Antibody Fv against a DUF2059 domain protein: design notebook

The target was a DUF2059 domain-containing protein from Xanthomonadaceae, with this sequence: MPAVATDSAASRLAQAARFDYATKLATTLALQGHIPKANFDCVAAIPLGTYTGPIAGFIGSKLNTDEIATALSFYESPVGGKYTQYGIVQFYKLKAIPEDLTVPDIDKNEMQQIVAFSRSSAGVKLMAPDFSRGMVLAAKSAEDKELVACGYKGAL
The starting binder was an antibody Fv, its heavy chain marked H:, its light chain L:, and each numbered sequentially along the chain shown: VH: EVQLVQSGAEVKEPGSSVKVSCKASGGNLFRSTVSWVRQAPGQGLEWMGVIIPILHYINYAQKFQGRVTITADESTTTVYMELSSLRSDDTALYYCARDGLRTKKKKIKLRWFDPWGQGTLVTVSS VL: AIRMTQSPSSLSASVGDRVTITCRASQSVRWALNWYQQKPGKAPKVLIYGASNLASGVPSRFSGSGSGTDFTLTISRLQPEDFATYYCQQSLGDALSFGGGTKVEIK

The two are predicted to dock like this:
């Protein structure tokens, strides 16, 4: 079989930064209330792993080994966890979802660590708007198979 | 109390661009959610777009897509809105506003705009 | 985009009056609706968030009610400083929109 995009470092990064979670969430929120409930329940049950593999493959196509290691060092750290959670909270806020989520308290020193990462070679790539679009596109084929299996025939 | 301070009024020719700045007094906007809203003379409020600098997140209202660019400068903690290809009907007062995160025991509830900047009048001559 | 319709577009009232302003959304915004006050030459100021929650420092004579598509701002005892224009604003999702405004004038 051709190489499976299960590189443990890239897959770890997709999970630690919750890129797979965020990509699935964007789809489920776009469909909620817009398709029959049975079809939506099927979509909501799509395994997170459907997104992890394609996203890990995309990460590996854009970042070299050193950049992935730098990103893992950040995202697996306490400050990286806060940054990721802050992003999820802002995502729910921007989508007007009434959710009881803990807002992380990011202090001045932690902020400086986030800024330092954002200026690294890895951070410049990962935090660019193109990168997020690339991850969505990388997962689209696998996602579309699951959406069809759930009875959704439209385009996203 | 935090105040948003915007750059001064501008008079522009049709077809040109304008860039308006927004800065927090005594703080910074890097971790804030900042929206831009305009108000033509005698008219209501119109949302233009949003930025969250720390997340590198930007979203524009469809009406302005392709003409508006919202950016932030981390070093000065300033947010900018640039509107290009100006027309006379772009004459308006342009506001920045912080999209306040109201929490109860650190749990998100809702969003609203507080505070607002003082506004920047942009006049596009005919 | 969700269209917001405010009524009336203007009204005249006396100090002490009870004033009611309504806002209707073209589709449900649940309770993601805010009210702002704007005085001439000033930036808008939030009064009510999430349909019914009074913003910090706003006098208790202001109240909000409603959910879904129909919302009301009430001023129970109009004061001289309340003559202003009021805007509703939906905050459901990314595409925000404002109502057309209601100008409250002295009778």
């Amino acid at each position: 079989m051709p190489a499976v995009a299960t590189d443990s470092a890239a897959s770890r990064l997709a999970q630690a930064a919750r890129f797979d979670y965020a990509t699935k969430l964007a789809t489920t929120l776009a469909l909620q209330g817009h398709i029959p409930k049975a079809n939506f329940d099927c979509v909501a049950a799509i395994p997170l792993g459907t997104y992890t593999g394609p996203i890990a493959g995309f990460i590996g196509s854009k970042l070299n080994t050193d950049e992935i290691a730098t990103a893992l060092s950040f995202y697996e750290s306490p400050v990286g966890g806060k940054y990721t959670q802050y992003g999820i909270v802002q995502f729910y806020k921007l989508k007007a979802i009434p959710e009881d989520l803990t807002v992380p308290d990011i202090d001045k020193n932690e902020m400086q660590q986030i800024v330092a990462f954002s200026r690294s070679s890895a951070g410049v790539k990962l935090m660019a708007p193109d990168f997020s679009r690339g991850m969505v596109l990388a997962a689209k084929s696998a996602e579309d198979k699951e959406l069809v299996a759930c009875g959704y025939k439209g385009a996203l | 109390e935090v105040q948003l301070v915007q750059s001064g009024a501008e008079v522009k020719e049709p077809g040109s661009s304008v860039k308006v700045s927004c800065k927090a007094s005594g703080g910074n906007l890097f971790r804030s959610t900042v929206s831009w809203v305009r108000q033509a003379p005698g008219q209501g409020l119109e949302w233009m777009g949003v930025i969250i600098p720390i997340l590198h997140y930007i979203n524009y209202a469809q009406k302005f897509q392709g003409r508006v660019t919202i950016t932030a400068d981390e070093s000065t903690t300033t947010v900018y809105m640039e509107l290009s290809s100006l027309r006379s009907d772009d004459t308006a007062l342009y506001y920045c506003a912080r999209d306040g995160l109201r929490t109860k025991k650190k749990k998100i509830k809702l969003r609203w705009f507080d505070p607002w900047g003082q506004g920047t009048l942009v006049t596009v001559s005919s | 985009a969700i269209r917001m319709t405010q009524s009336p577009s203007s009204l005249s009232a006396s100090v002490g009056d009870r004033v009611t302003i309504t806002c209707r959304a073209s589709q449900s915004v649940r309770w993601a609706l805010n009210w702002y006050q704007q005085k001439p030459g000033k930036a808008p100021k939030v009064l009510i968030y999430g349909a019914s929650n009074l913003a910090s420092g706003v006098p208790s004579r202001f109240s909000g009610s409603g959910s879904g598509t129909d919302f009301t701002l009430t001023i129970s005892r109009l004061q001289p400083e309340d003559f202003a224009t009021y805007y509703c604003q939906q905050s459901l999702g990314d595409a925000l929109s404002f109502g057309g405004g209601t100008k409250v004038e002295i009778k």
Every structure and every binding outcome in these notes was computed by a model; none was measured.

Round 1 made two changes in the heavy chain, H:Arg31His in CDR-H1 and H:Tyr57Phe in CDR-H2. The double variant's predicted affinity sank far below the running best, which stayed the starting design. Before the changes, the backbone of H:Arg31 hydrogen-bonded to target Tyr86, its side chain hydrogen-bonded to the backbone of target Ile106, and it also lay against target Met111. H:Tyr57 rested on target Leu94. The model could not place the new pair reliably, so no new contacts could be read. The old contacts did not account for so large a drop: phenylalanine keeps tyrosine's ring and loses only the hydroxyl. Nor could the two changes be told apart.

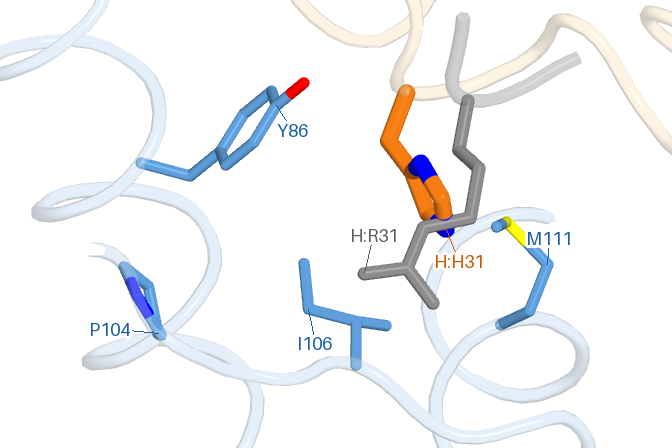
H:Arg31His with the old side chain in gray, the new one in orange and target residues Tyr86, Pro104, Ile106 and Met111 in blue. Throughout, dashed lines are the polar contacts of just the one model drawn; the text counts only contacts that most of the models share.

Round 2 paired H:Leu55Pro in CDR-H2 with L:Leu92Ile in CDR-L3. Note on the pair: it was predicted to weaken affinity for the target by a large margin, and the starting design was kept. H:Leu55 had covered a patch made by target Tyr83, Tyr86, Gly87 and Gln90, while L:Leu92 only grazed target Ala96. The variant had no trustworthy placement. Proline stiffens a loop and offers less greasy surface than leucine, which may have spoiled the fit at 55, though the light-chain change was not tested separately.

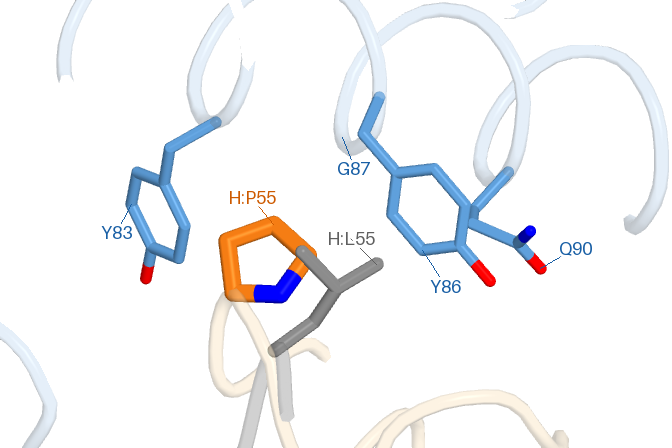
H:Leu55Pro beside target residues Tyr83, Tyr86, Gly87 and Gln90.

Round 3 altered the binder by H:Tyr57Glu in CDR-H2 and H:Ile108Gly in CDR-H3. Its computed grip on the target was thereby greatly loosened, and neither change was carried forward. H:Tyr57 had sat on target Leu94, and H:Ile108 had been in contact with target Val89, Lys93, Glu99 and Leu101. The new contacts were too uncertain to read. Both changes took hydrophobic surface away from the target, glycine by having no side chain at all, and that is a likely reason for the loss. How much each contributed stayed open.

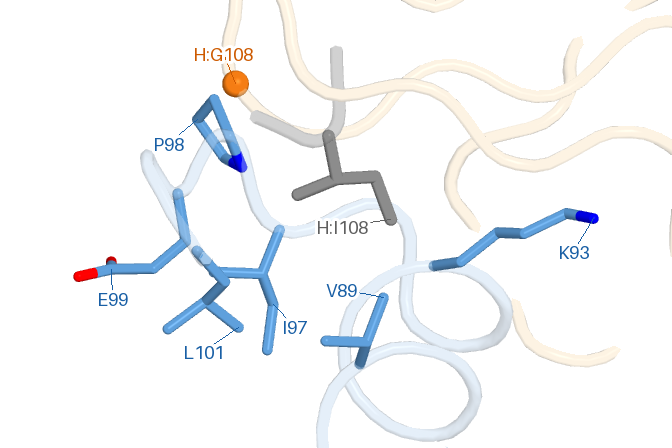
H:Ile108Gly, with the variant laid onto the earlier design's pose, near target residues Val89, Lys93, Ile97, Pro98, Glu99 and Leu101.

Round 4 tried H:Tyr57Val in CDR-H2 together with L:Arg30Tyr in CDR-L1. Carrying both, the binder was, in relation to the running best, predicted to be badly impaired in binding, so the starting design still stood. H:Tyr57 had again been the residue against target Leu94; L:Arg30 had only brushed target Pro98. No dependable placement came out for the variant. Valine is much smaller than tyrosine and probably covered less of Leu94, but the arginine was lost in the same step and may have mattered too.

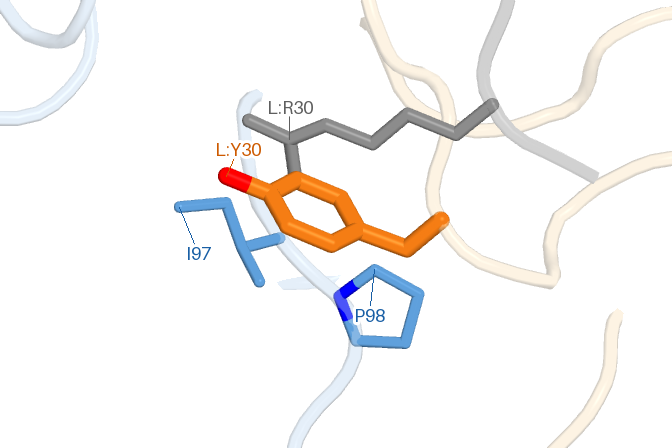
L:Arg30Tyr beside target residues Ile97 and Pro98.

Round 5 combined H:Ile54Leu in CDR-H2 with H:Lys109Leu in CDR-H3. Predicted affinity increased relative to the running best, and both changes were carried forward. At 54 the backbone hydrogen bond to target Tyr83 remained, while the side chain, which had touched Tyr83, Tyr86, Met111 and Ile114, now touched only Tyr86 and Ile114. H:Lys109 had made no steady contact; H:Leu109 lay on target Val89 and Lys93. The side chain of L:Arg30 also gained a hydrogen bond to the backbone of target Ala96. On the other side of the ledger, the backbone bond from H:Arg31 to Tyr86, the bond from H:Thr33 to Lys93 and the contact of H:Ile108 with Val89 were lost. Replacing a lysine that sat near a target lysine with a greasy residue may have helped, but the two changes were not separated.

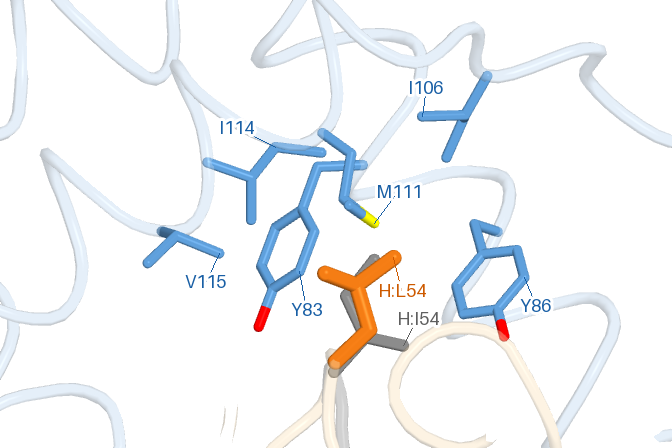
H:Ile54Leu near target residues Tyr83, Tyr86, Ile106, Met111, Ile114 and Val115.

Round 6 made one change to the binder, H:Gly100Ala in CDR-H3. The predicted outcome for binding was an improvement, and the alanine was kept. The contacts did not explain it: glycine and alanine alike came only marginally near target Lys93. Alanine is less flexible than glycine, so a steadier loop is a possible reason, but only an inference.

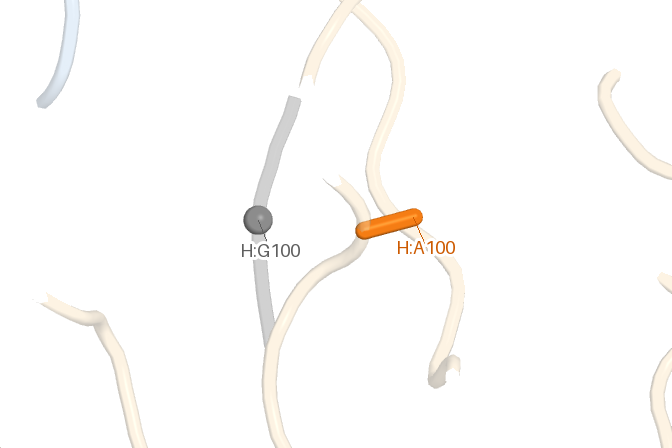
H:Gly100Ala, with the old binder laid onto the new pose; no target residue is close enough to be drawn.

Round 7 put H:Leu54Ile in CDR-H2 and H:Leu109Pro in CDR-H3 onto the running best. The double variant's affinity was predicted to sink below it, plainly though not drastically, and the leucines stayed. H:Ile54 kept the backbone hydrogen bond to target Tyr83 but exchanged contact with Tyr86 and Ile114 for contact with Tyr83 and Met111. H:Pro109 held on to Lys93, gave up Val89 and Leu101, and picked up Ala96 and Ile97. Elsewhere, H:Thr33 lost its hydrogen bond to Gln90 and H:Arg111 its contact with Lys93. These scattered losses may together explain the decline; the round did not show which change was to blame.

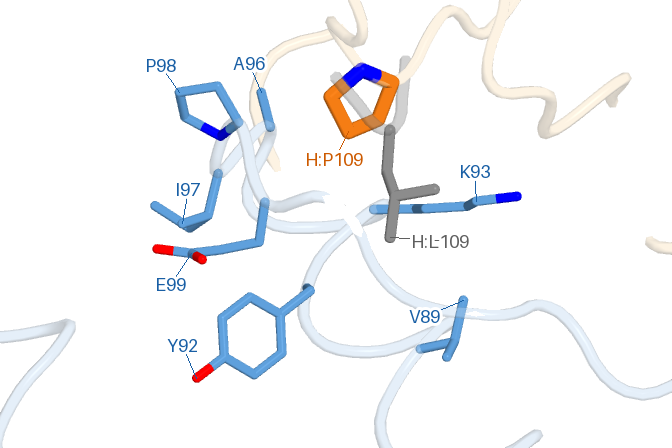
H:Leu109Pro near target residues Val89, Tyr92, Lys93, Ala96, Ile97, Pro98 and Glu99.

Round 8 changed two neighbors in CDR-H2, H:Leu54Phe and H:Leu55Asn. The pair was predicted to weaken affinity for the target severely, and the running best was unchanged. H:Leu54 had bonded through its backbone to target Tyr83 and lain against Tyr86 and Ile114; H:Leu55 had covered Tyr83, Tyr86, Gly87 and Gln90. The variant's placement was too unsure to give new contacts. Asparagine is polar where leucine had met the tyrosines, a plausible source of loss, but the bulkier phenylalanine came with it and could share the blame.

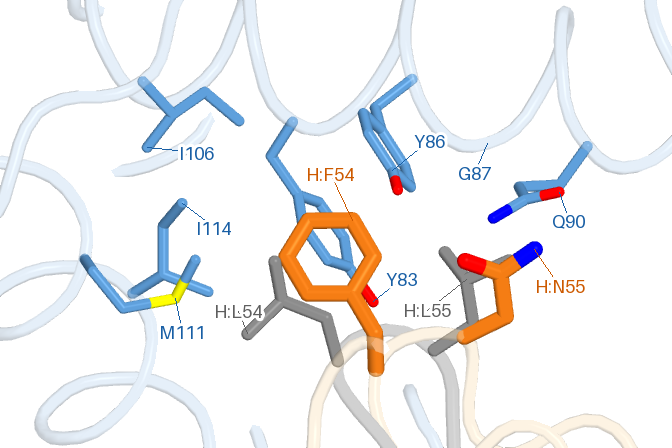
H:Leu54Phe and H:Leu55Asn near target residues Tyr83, Tyr86, Gly87, Gln90, Ile106, Met111 and Ile114.

Round 9 altered the binder by H:Leu54Arg alone, in CDR-H2. Its modelled grip on the target was loosened by a wide margin, and leucine was retained. The side chain being replaced was the one resting on target Tyr86 and Ile114. The model gave no reliable new placement. Here the change stood by itself, so the loss belonged to it: a long, charged side chain probably suited this largely hydrophobic spot poorly.

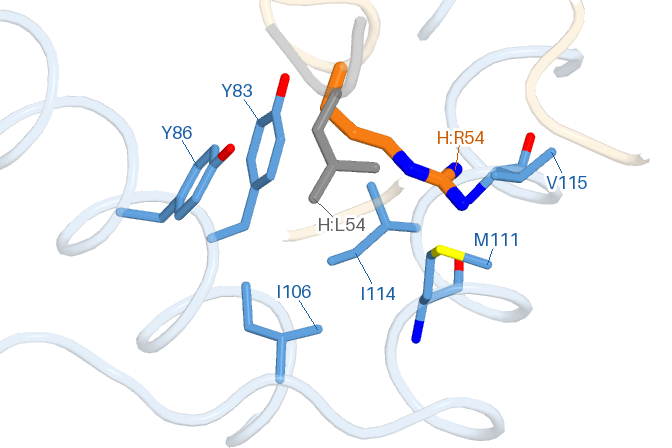
H:Leu54Arg, with the variant laid onto the earlier design's pose, near target residues Tyr83, Tyr86, Ile106, Met111, Ile114 and Val115.

Round 10 tested L:Arg30Lys in CDR-L1. Carrying it, the binder was, in relation to the running best, predicted to be about unchanged in binding, and arginine was kept. The arginine side chain had hydrogen-bonded to the backbone of target Lys95 and Ala96; the lysine only skimmed both residues. Lysine keeps the positive charge, yet the bonds themselves were gone, so they probably added little to the predicted affinity.

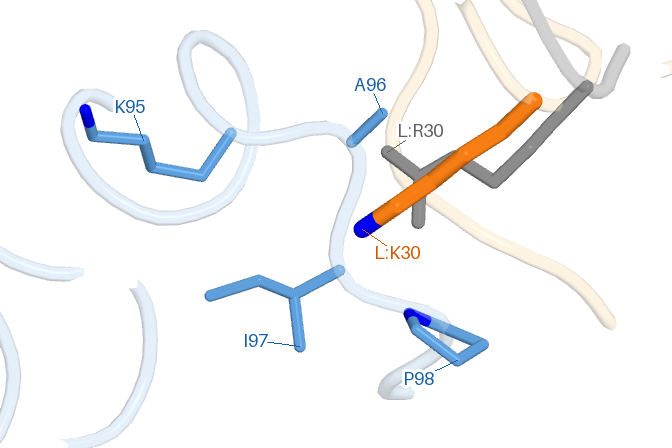
L:Arg30Lys near target residues Lys95, Ala96, Ile97 and Pro98.

Round 11 tested H:Arg102Leu in CDR-H3. Predicted affinity was roughly matched to the running best, so the arginine stayed. H:Arg102 had formed a salt bridge with target Asp100, hydrogen-bonded through its side chain to the backbone of Leu101 and touched Val103. H:Leu102 made no steady contact, and H:Thr33 lost its bond to Gln90 and H:Leu109 its contact with Leu101. That so much could go at so little predicted cost suggests the salt bridge was worth little here, as can happen when charges give up water to pair.

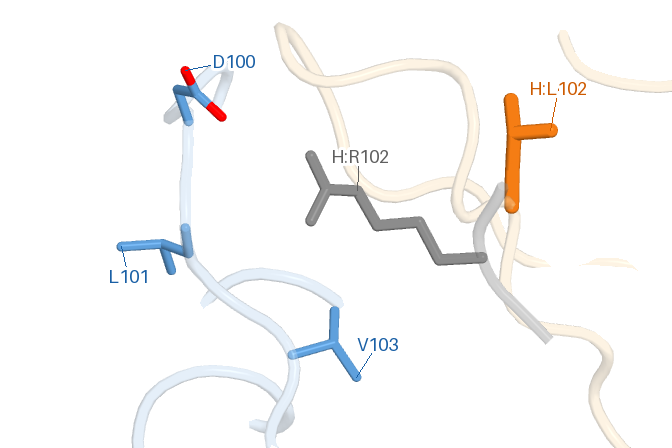
H:Arg102Leu near target residues Asp100, Leu101 and Val103.

Round 12 made two adjacent changes in CDR-H1, H:Arg31Leu and H:Ser32Ala. The predicted outcome for binding was an improvement, and both were carried forward. H:Arg31 had by now been touching only target Met111. H:Leu31 touched Met111 and Ile106, and its backbone hydrogen-bonded to Tyr86. H:Ser32 had made no steady contact, and H:Ala32 came just within reach of Tyr86. H:Leu54 also regained contact with Tyr83. A greasy leucine suits Met111 and Ile106, which may be the reason, though the alanine's share was not isolated.

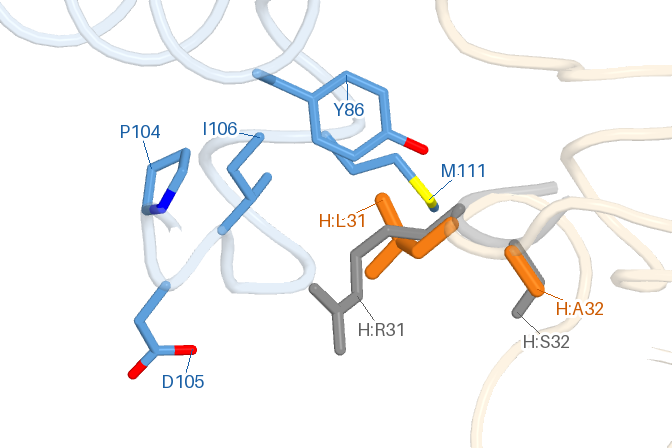
H:Arg31Leu and H:Ser32Ala near target residues Tyr86, Pro104, Asp105, Ile106 and Met111.

Round 13 tested L:Trp31Val in CDR-L1. The variant's affinity was predicted to stay about level with the running best, and the tryptophan was left in place. Its ring system had lain against target Pro98, whereas the smaller valine made no steady contact. The lost contact was therefore probably a minor one.

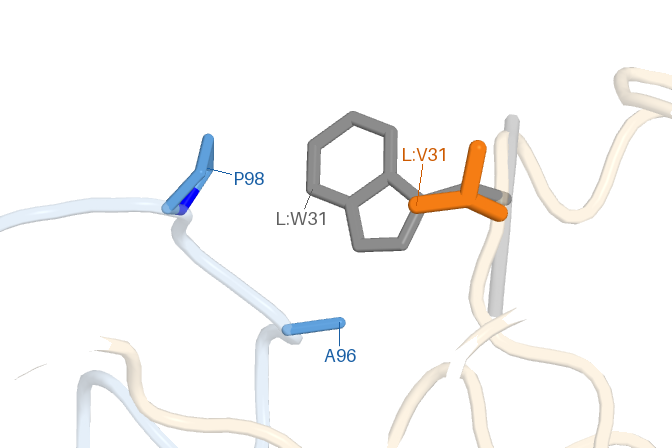
L:Trp31Val near target residues Ala96 and Pro98.

Round 14 brought together H:Leu54Arg in CDR-H2 and L:Arg30Lys in CDR-L1. The pair was predicted to weaken affinity for the target heavily, and neither change was kept. This time the placement could be read, and the binder had shifted. The side chain of H:Arg54 hydrogen-bonded to the backbone of target Tyr83 and touched Tyr83 and Gly87, but the backbone bond to Tyr83 and the contacts with Tyr86 and Ile114 were gone. L:Lys30 had no steady contact. H:Phe30 exchanged Met111 for Ser118, H:Ile52 left Tyr86, and the backbone of H:Leu31 bonded to Gln90 instead of Tyr86. Since L:Arg30Lys alone had been about neutral in an earlier background, the charged residue at 54 was probably the main cause.

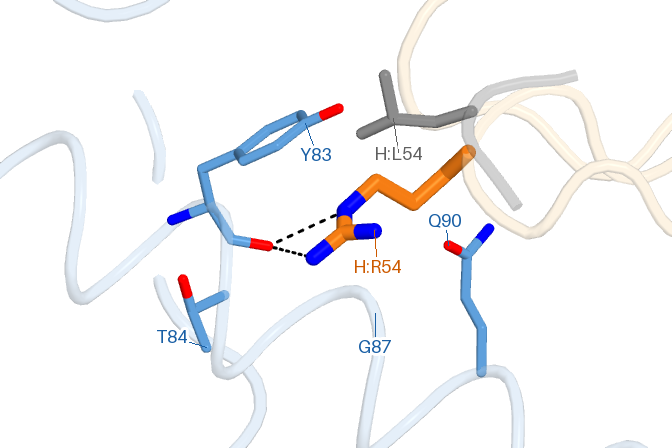
H:Leu54Arg, with the old binder laid onto the new pose, near target residues Tyr83, Thr84, Gly87 and Gln90.

The best design overall was the one from round 12, predicted to bind far better than the starting design. It carried H:Arg31Leu, H:Ser32Ala, H:Ile54Leu, H:Gly100Ala and H:Lys109Leu: VH: EVQLVQSGAEVKEPGSSVKVSCKASGGNLFLATVSWVRQAPGQGLEWMGVIIPLLHYINYAQKFQGRVTITADESTTTVYMELSSLRSDDTALYYCARDALRTKKKKILLRWFDPWGQGTLVTVSS VL: AIRMTQSPSSLSASVGDRVTITCRASQSVRWALNWYQQKPGKAPKVLIYGASNLASGVPSRFSGSGSGTDFTLTISRLQPEDFATYYCQQSLGDALSFGGGTKVEIK

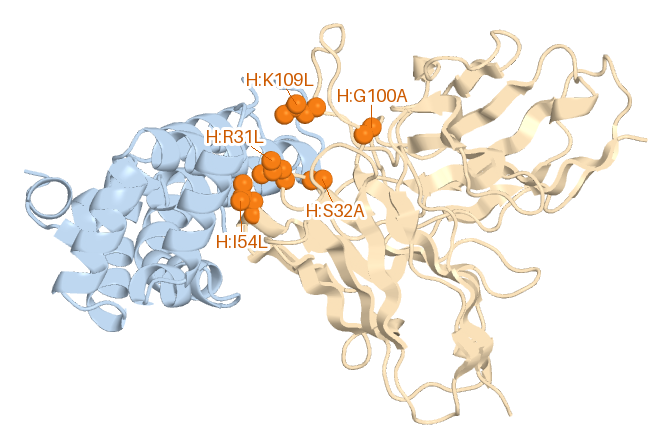
The whole final complex, with the target in pale blue, the binder in pale orange and the side chains that differ from the start as orange spheres.

For this target, the predictions favored a hydrophobic heavy-chain surface against the patch around Tyr83, Tyr86, Met111 and Ile114. Position H:54 mattered most clearly. It called for a mid-sized greasy side chain, with leucine the best seen, and arginine there was costly both alone and in a pair. Phenylalanine at 54 and a return to isoleucine also fared badly, but only alongside other changes. Next to it, H:Leu55 looked worth keeping: proline and asparagine both came with large losses, again in pairs.

At H:31, leucine was favored together with alanine at 32, while histidine appeared only in a failed pair. At H:57, phenylalanine, glutamate and valine all accompanied large losses, so tyrosine is the cautious choice, although none was tried alone. In CDR-H3, alanine was favored over glycine at 100. Leucine at 109 looked better than lysine or proline, and a hydrophobic residue at 108 better than glycine, with the doubt that paired changes leave.

Other positions were forgiving. Lysine for L:Arg30, leucine for H:Arg102 and valine for L:Trp31 each left predicted affinity about level, even as visible contacts vanished. The predictions therefore favor spending effort on greasy packing by CDR-H1 and CDR-H2, keeping charge away from H:54, and not counting on an added hydrogen bond or salt bridge at the edge to pay for itself.